# Fitting a nanobody to a MarR family protein

How does a binder grip a surface that offers mostly small side chains and proline rings? That was the problem at this helix-and-loop site on a MarR family protein from Actinomycetota. All binding effects described here were estimated from modeled structures, and none has been tested experimentally.

The target sequence: MWTFLTNHAHVLLAIAGEPTSRLRDVAASVGITERAAQAIVADLEAAGYLRRSRVGRRNEYTINPSGQFRHPVESGHQIGELLALFSDPPPPEPATPSPPAPTRRDTAT

The starting nanobody: QLQLVESGGGLVQAGGSMRLSCAASRNIEFHWMGWHRQAPGKQRELVAKIIFNYIRYADSVKGRFTISRDNTKNTVYLQMNSLKVEDTAVYYCAAWDLLNNDDYWGQGTQVTVSS

Numbering runs sequentially along each chain, without an antibody scheme. Each round made replacements in the baseline, the best nanobody up to that point, and was compared with it.

## Round 1: F52->L

We begin in CDR2, where F52->L came out behind in the prediction. Neither the starting nanobody nor this variant could be placed reliably on the target, so contacts offered no explanation. F52 stayed.

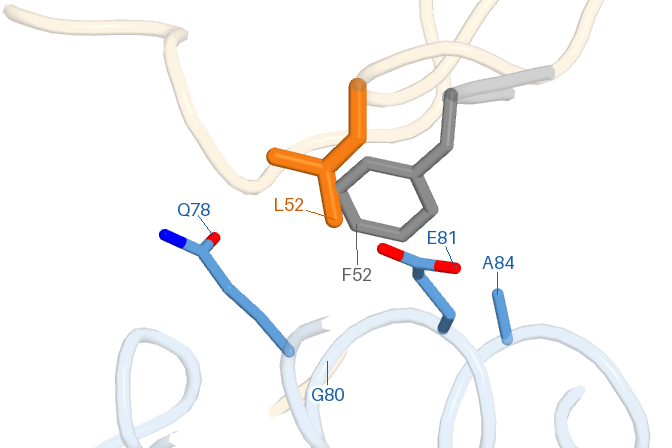
F52->L beside target Q78, G80, E81 and A84, with the old side chain gray, the new one orange and target residues blue. The close-ups each come from a single predicted structure, whose polar contacts are dashed; the discussion ignores those that don't recur across predictions.

## Round 2: Y54->L

Two residues along, Y54->L strengthened predicted binding and entered the baseline. The model now settled on a definite arrangement, with L54 against A84 and L85 of a target helix. Both are nonpolar, so a compact hydrocarbon may have suited them better than tyrosine's larger, hydroxyl-bearing ring.

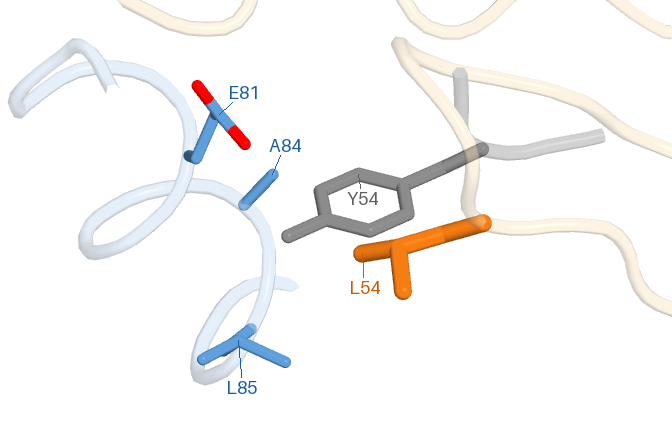
Y54->L with target E81, A84 and L85.

## Round 3: F30->W

In CDR1, F30->W weakened predicted binding, and F30 was kept. Its ring had rested against target loop residues P65, S66 and Q78. With tryptophan, the nanobody's placement became uncertain, perhaps because the fused rings fitted that spot poorly.

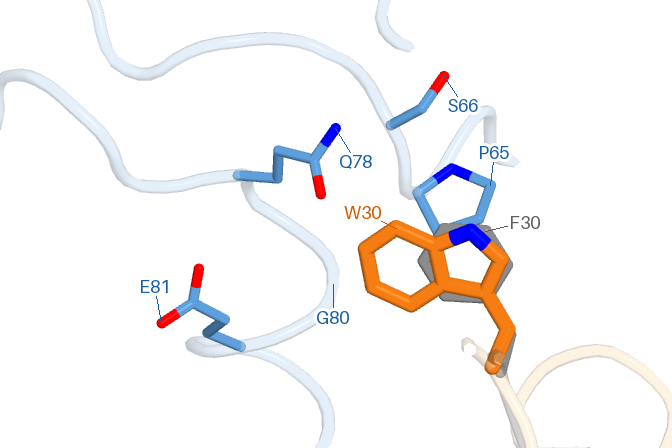
F30->W among target P65, S66, Q78, G80 and E81.

## Round 4: F52->L and W96->T

Pairing F52->L with W96->T in CDR3 put the design behind in the prediction. F52 had covered target G80, E81 and A84, while W96 had lain along target S87, D88, P89 and P90. The variant gave no dependable complex. Lost aromatic surface was a plausible cause, but neither replacement could be singled out.

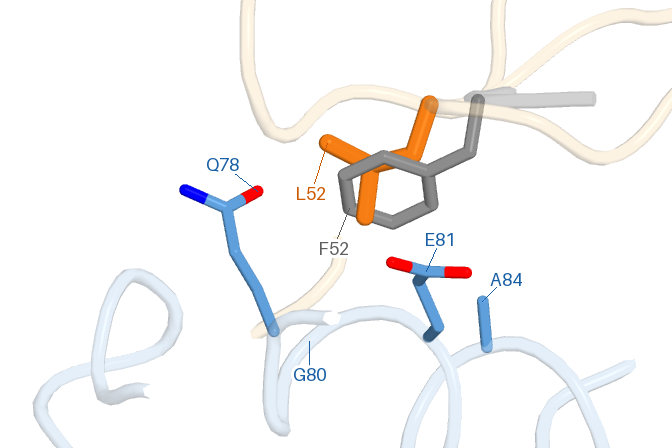
F52->L near target Q78, G80, E81 and A84.

## Round 5: F30->M

Predicted binding was far weaker with F30->M. Where phenylalanine had met target P65, S66 and Q78, methionine left the interface unresolved. Methionine is also nonpolar, but flexible and without a flat face, which suggested that hydrophobicity alone was insufficient here.

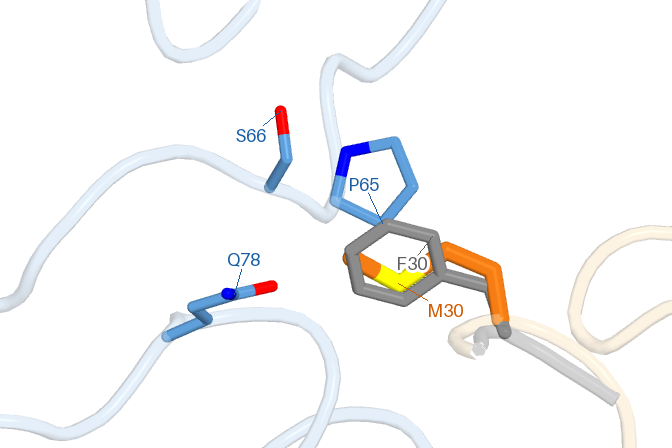
F30->M beside target P65, S66 and Q78.

## Round 6: A94->W

At the base of CDR3, A94->W came out ahead in the prediction and joined L54 in the baseline. Alanine had made no lasting contact, whereas tryptophan reached target P89. Aromatic faces pair well with proline rings, a likely source of the gain. The nanobody also shifted, bringing its F30 against target G80.

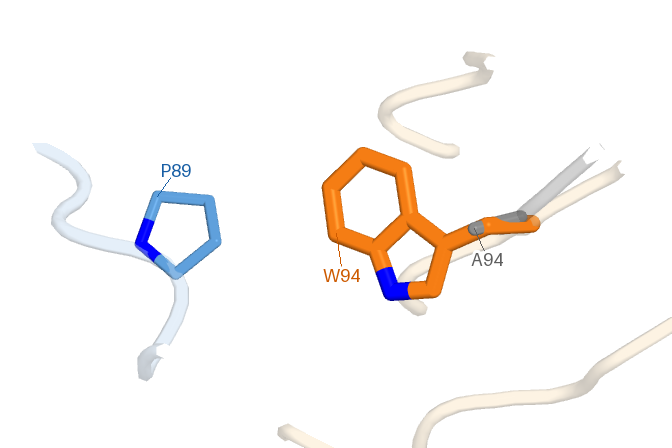
A94->W with target P89.

## Round 7: F30->W

On this baseline, F30->W fell behind in the prediction and was dropped. Tryptophan kept target P65, Q78 and G80 but lost S66. The nanobody moved, and its E29 lost a hydrogen bond to target Q78. The larger ring apparently could not fit without disturbing its neighbor.

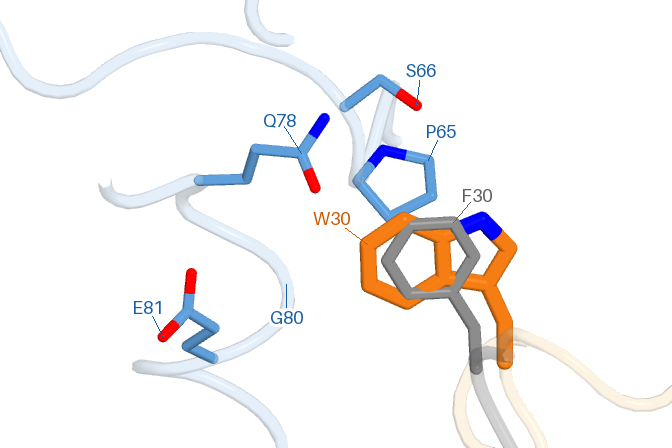
F30->W with target P65, S66, Q78, G80 and E81.

## Round 8: F30->I and L99->T

Together, F30->I and L99->T made predicted binding much weaker. F30 had contacted target P65, S66, Q78 and G80, and L99 in CDR3 had met target I63 and P65. No reliable arrangement remained. Losing a ring while making the leucine shorter and more polar may have stripped the cover from target P65, although the separate effects were unknown.

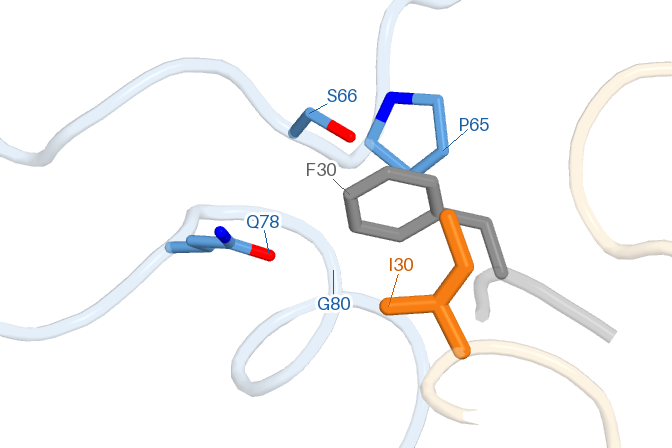
F30->I among target P65, S66, Q78 and G80.

## Round 9: L54->W and L98->P

The combination of L54->W and L98->P finished far behind in the prediction, with no trustworthy placement. Both leucines had gripped the same target helix, L54 at A84 and L85, and CDR3's L98 at G80, L83 and A84. Tryptophan could have crowded that helix, or proline could have bent CDR3, but this round could not distinguish the two.

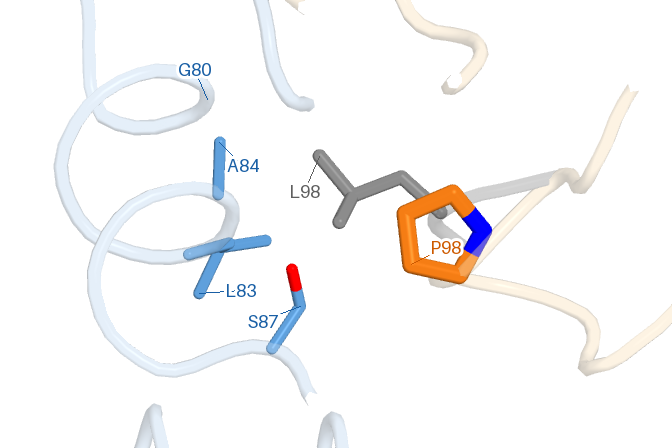
L98P, written here as L98->P, overlaid on the earlier design's pose with target G80, L83, A84 and S87.

## Round 10: I51->V

Back in CDR2, I51->V gave weaker predicted binding, so I51 remained. Both side chains touched target A84, yet with valine the binder's L98 lost target G80 and L83. Isoleucine's extra carbon may have helped support the neighboring loop against the helix.

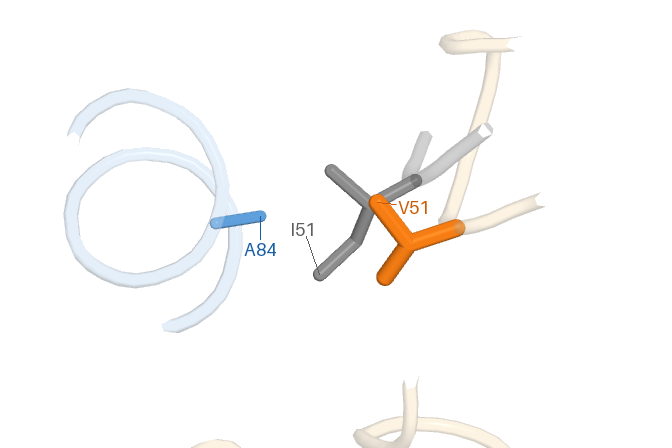
I51->V beside target A84.

## Round 11: N101->R

With N101->R in CDR3, predicted binding grew stronger, and the replacement was carried forward. Asparagine had only grazed target A16, G17 and P19. Arginine formed a hydrogen bond to the target's A16 backbone, probably thanks to its longer reach. The nanobody also repositioned, bringing its framework residues R44 and W105 onto target P100.

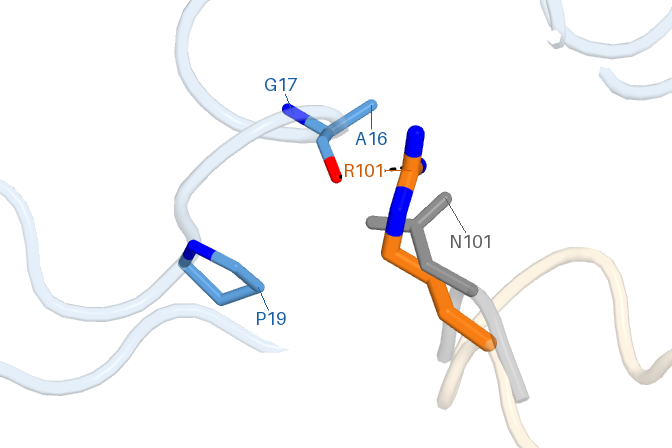
N101->R with target A16, G17 and P19.

## Round 12: F52->L

Tried alone on the new baseline, F52->L came out behind in the prediction. Phenylalanine had spanned target G80, E81 and A84, but leucine retained only E81. As the binder shifted, its E29 lost the hydrogen bond to target Q78, and its F30 lost target S66 and Q78. A broad ring seemed better suited to the shallow surface that glycine and alanine leave on a helix.

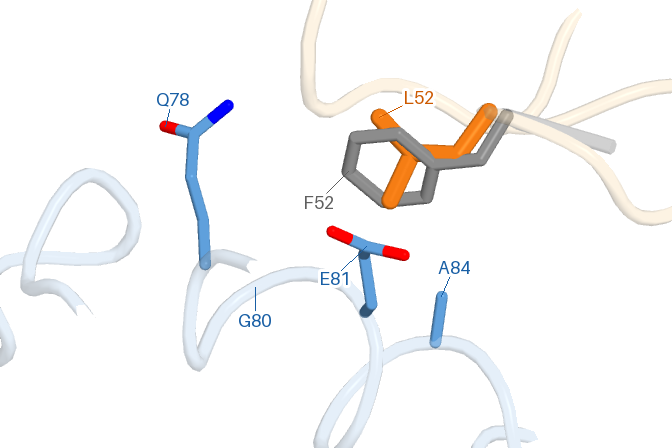
F52->L alongside target Q78, G80, E81 and A84.

## Round 13: W94->I

W94->I left predicted binding weaker. Isoleucine did not maintain tryptophan's contact with target P89, suggesting that this position needed reach or an aromatic face. In the shifted complex, binder K49 met target P89 and formed a salt bridge with D88. However, binder R101 lost its bond to target A16, and binder W105 left target P100.

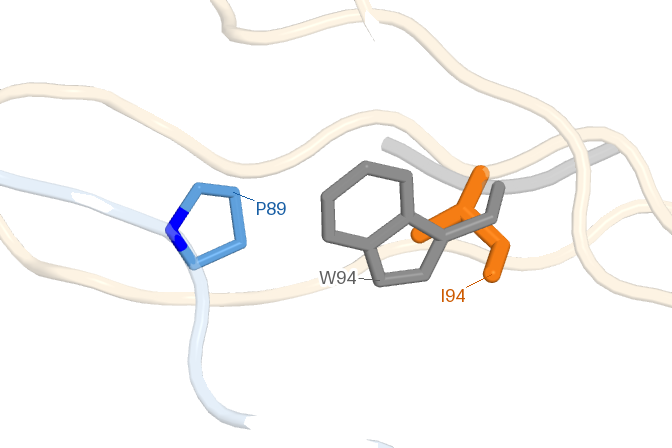
W94->I beside target P89.

## Round 14: W32->K

The CDR1 replacement W32->K landed far behind in the prediction. Tryptophan had hydrogen-bonded to target S87 and leaned on P89. Lysine touched target A84, bonded to the backbones of A84 and S87, and formed a salt bridge with D88, which binder W96 now also touched.

Why did that not suffice? The ring against target P89 was gone, and the displaced binder's E29, H36 and R44 lost target Q78, P92 and P100, respectively. New polar bonds, which compete with water, probably could not repay those losses.

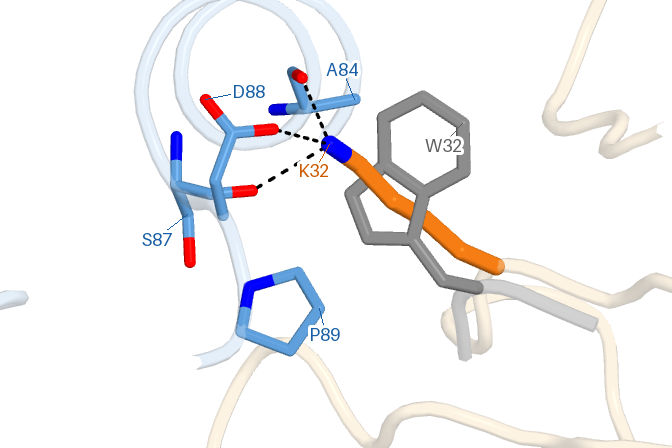
W32->K with target A84, S87, D88 and P89.

## Round 15: F30->L and F52->P

Predicted binding was far weaker when F30->L accompanied F52->P. F30 had covered target P65, S66, Q78 and G80, and F52 had covered target G80, E81 and A84. Without those rings, the model found no convincing complex. Proline may also have distorted CDR2, but the blame could not be divided.

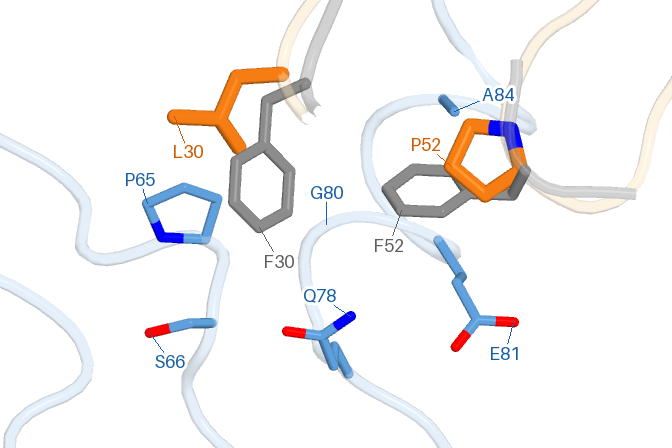
F30->L and F52->P overlaid on the earlier design's pose, with target P65, S66, Q78, G80, E81 and A84.

## Round 16: L54->Y

Restoring tyrosine through L54->Y put the design behind in the prediction. Both residues contacted target A84 and L85, so the local partners did not explain it. The larger ring may have acted by moving the binder, whose L99 gained target I63 while its R44 and W105 lost target P100.

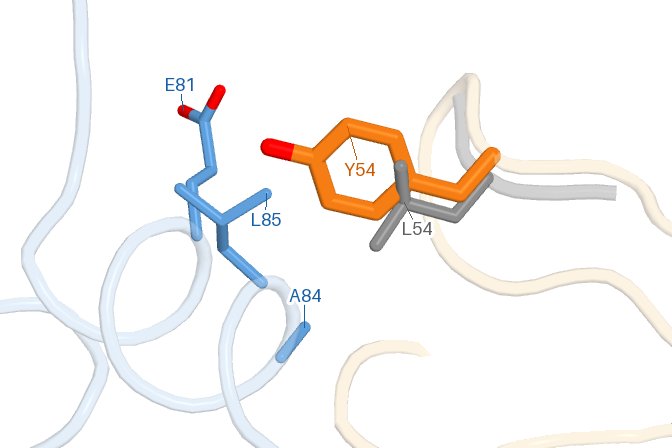
L54->Y near target E81, A84 and L85.

## Round 17: W96->T

By itself, W96->T weakened predicted binding. Tryptophan had bridged target P89 and P90, whereas threonine reached only P89. The binder shifted, gaining salt bridges from its K49 and R56 to target D88 and a hydrogen bond from K49 to the target's P89 backbone. Meanwhile, its W32, R101 and W105 lost target S87, A16 and P100, respectively. Added charge pairs again seemed a poor trade for proline coverage.

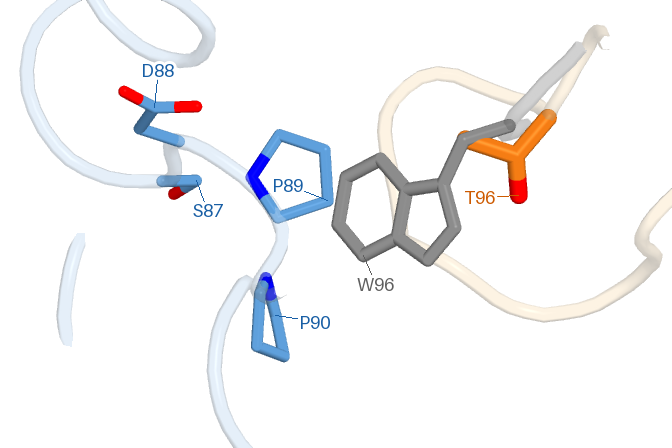
W96->T with target S87, D88, P89 and P90.

## Round 18: F30->Y and D103->S

F30->Y with D103->S came out ahead in the prediction, and both entered the baseline. Tyrosine kept target P65, S66 and Q78, gave up G80, and added a hydrogen bond to Q78. Position 103 in CDR3 made no persistent contact before or after. A shift cost binder R44 its contact with target P100 and binder R101 its bond to target A16. The new hydrogen bond was an attractive explanation, but removing aspartate's charge might also have mattered.

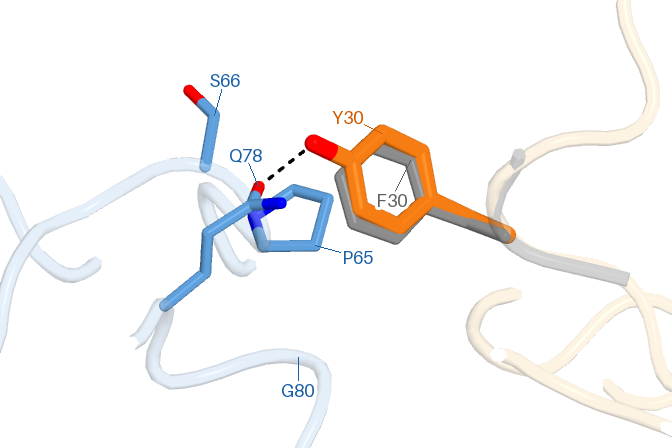
F30->Y among target P65, S66, Q78 and G80.

## Round 19: R101->V

After R101->V, predicted binding was weaker, and arginine stayed. In this baseline it had rested against target G17 and hydrogen-bonded to its backbone. Valine made no stable contact, presumably because its side chain is short and cannot donate a hydrogen bond. Binder L98 also lost target G80.

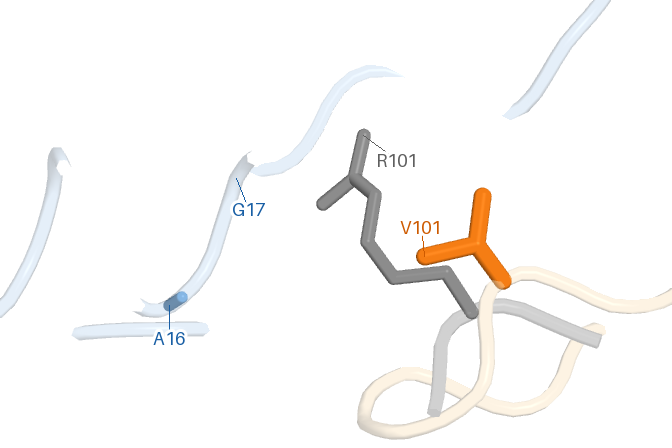
R101->V beside target A16 and G17.

## What this target wants from a binder

The best design came from round 18 and carried F30->Y, Y54->L, A94->W, N101->R and D103->S. It finished far ahead of the start in the prediction, with a confidently modeled interface.

Its sequence: QLQLVESGGGLVQAGGSMRLSCAASRNIEYHWMGWHRQAPGKQRELVAKIIFNLIRYADSVKGRFTISRDNTKNTVYLQMNSLKVEDTAVYYCWAWDLLNRDSYWGQGTQVTVSS

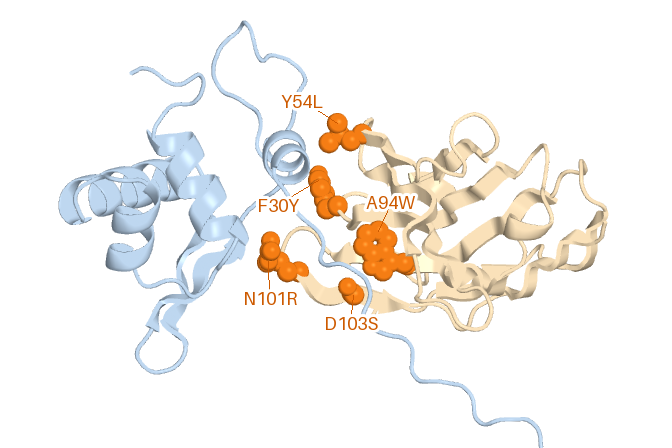
The final complex, with the target pale blue, the binder pale orange and side chains that differ from the start as orange spheres.

The predictions favored nonpolar cover over the target helix around A84, supplied by binder I51, F52, L54 and L98, with a ring at 52 and leucine rather than tyrosine at 54. Around target P89, they favored tryptophans at binder positions 32, 94 and 96, while framework H36, R44 and W105 met target P92.

At binder position 30, they preferred a single aromatic ring, with tyrosine's advantage seen only alongside D103->S. At 101, they preferred a long hydrogen-bond donor able to reach the target backbone at A16 or G17.

They argued against enlarging the ring at 30, shortening I51, or exchanging interface aromatics for smaller or charged side chains, even when new salt bridges appeared.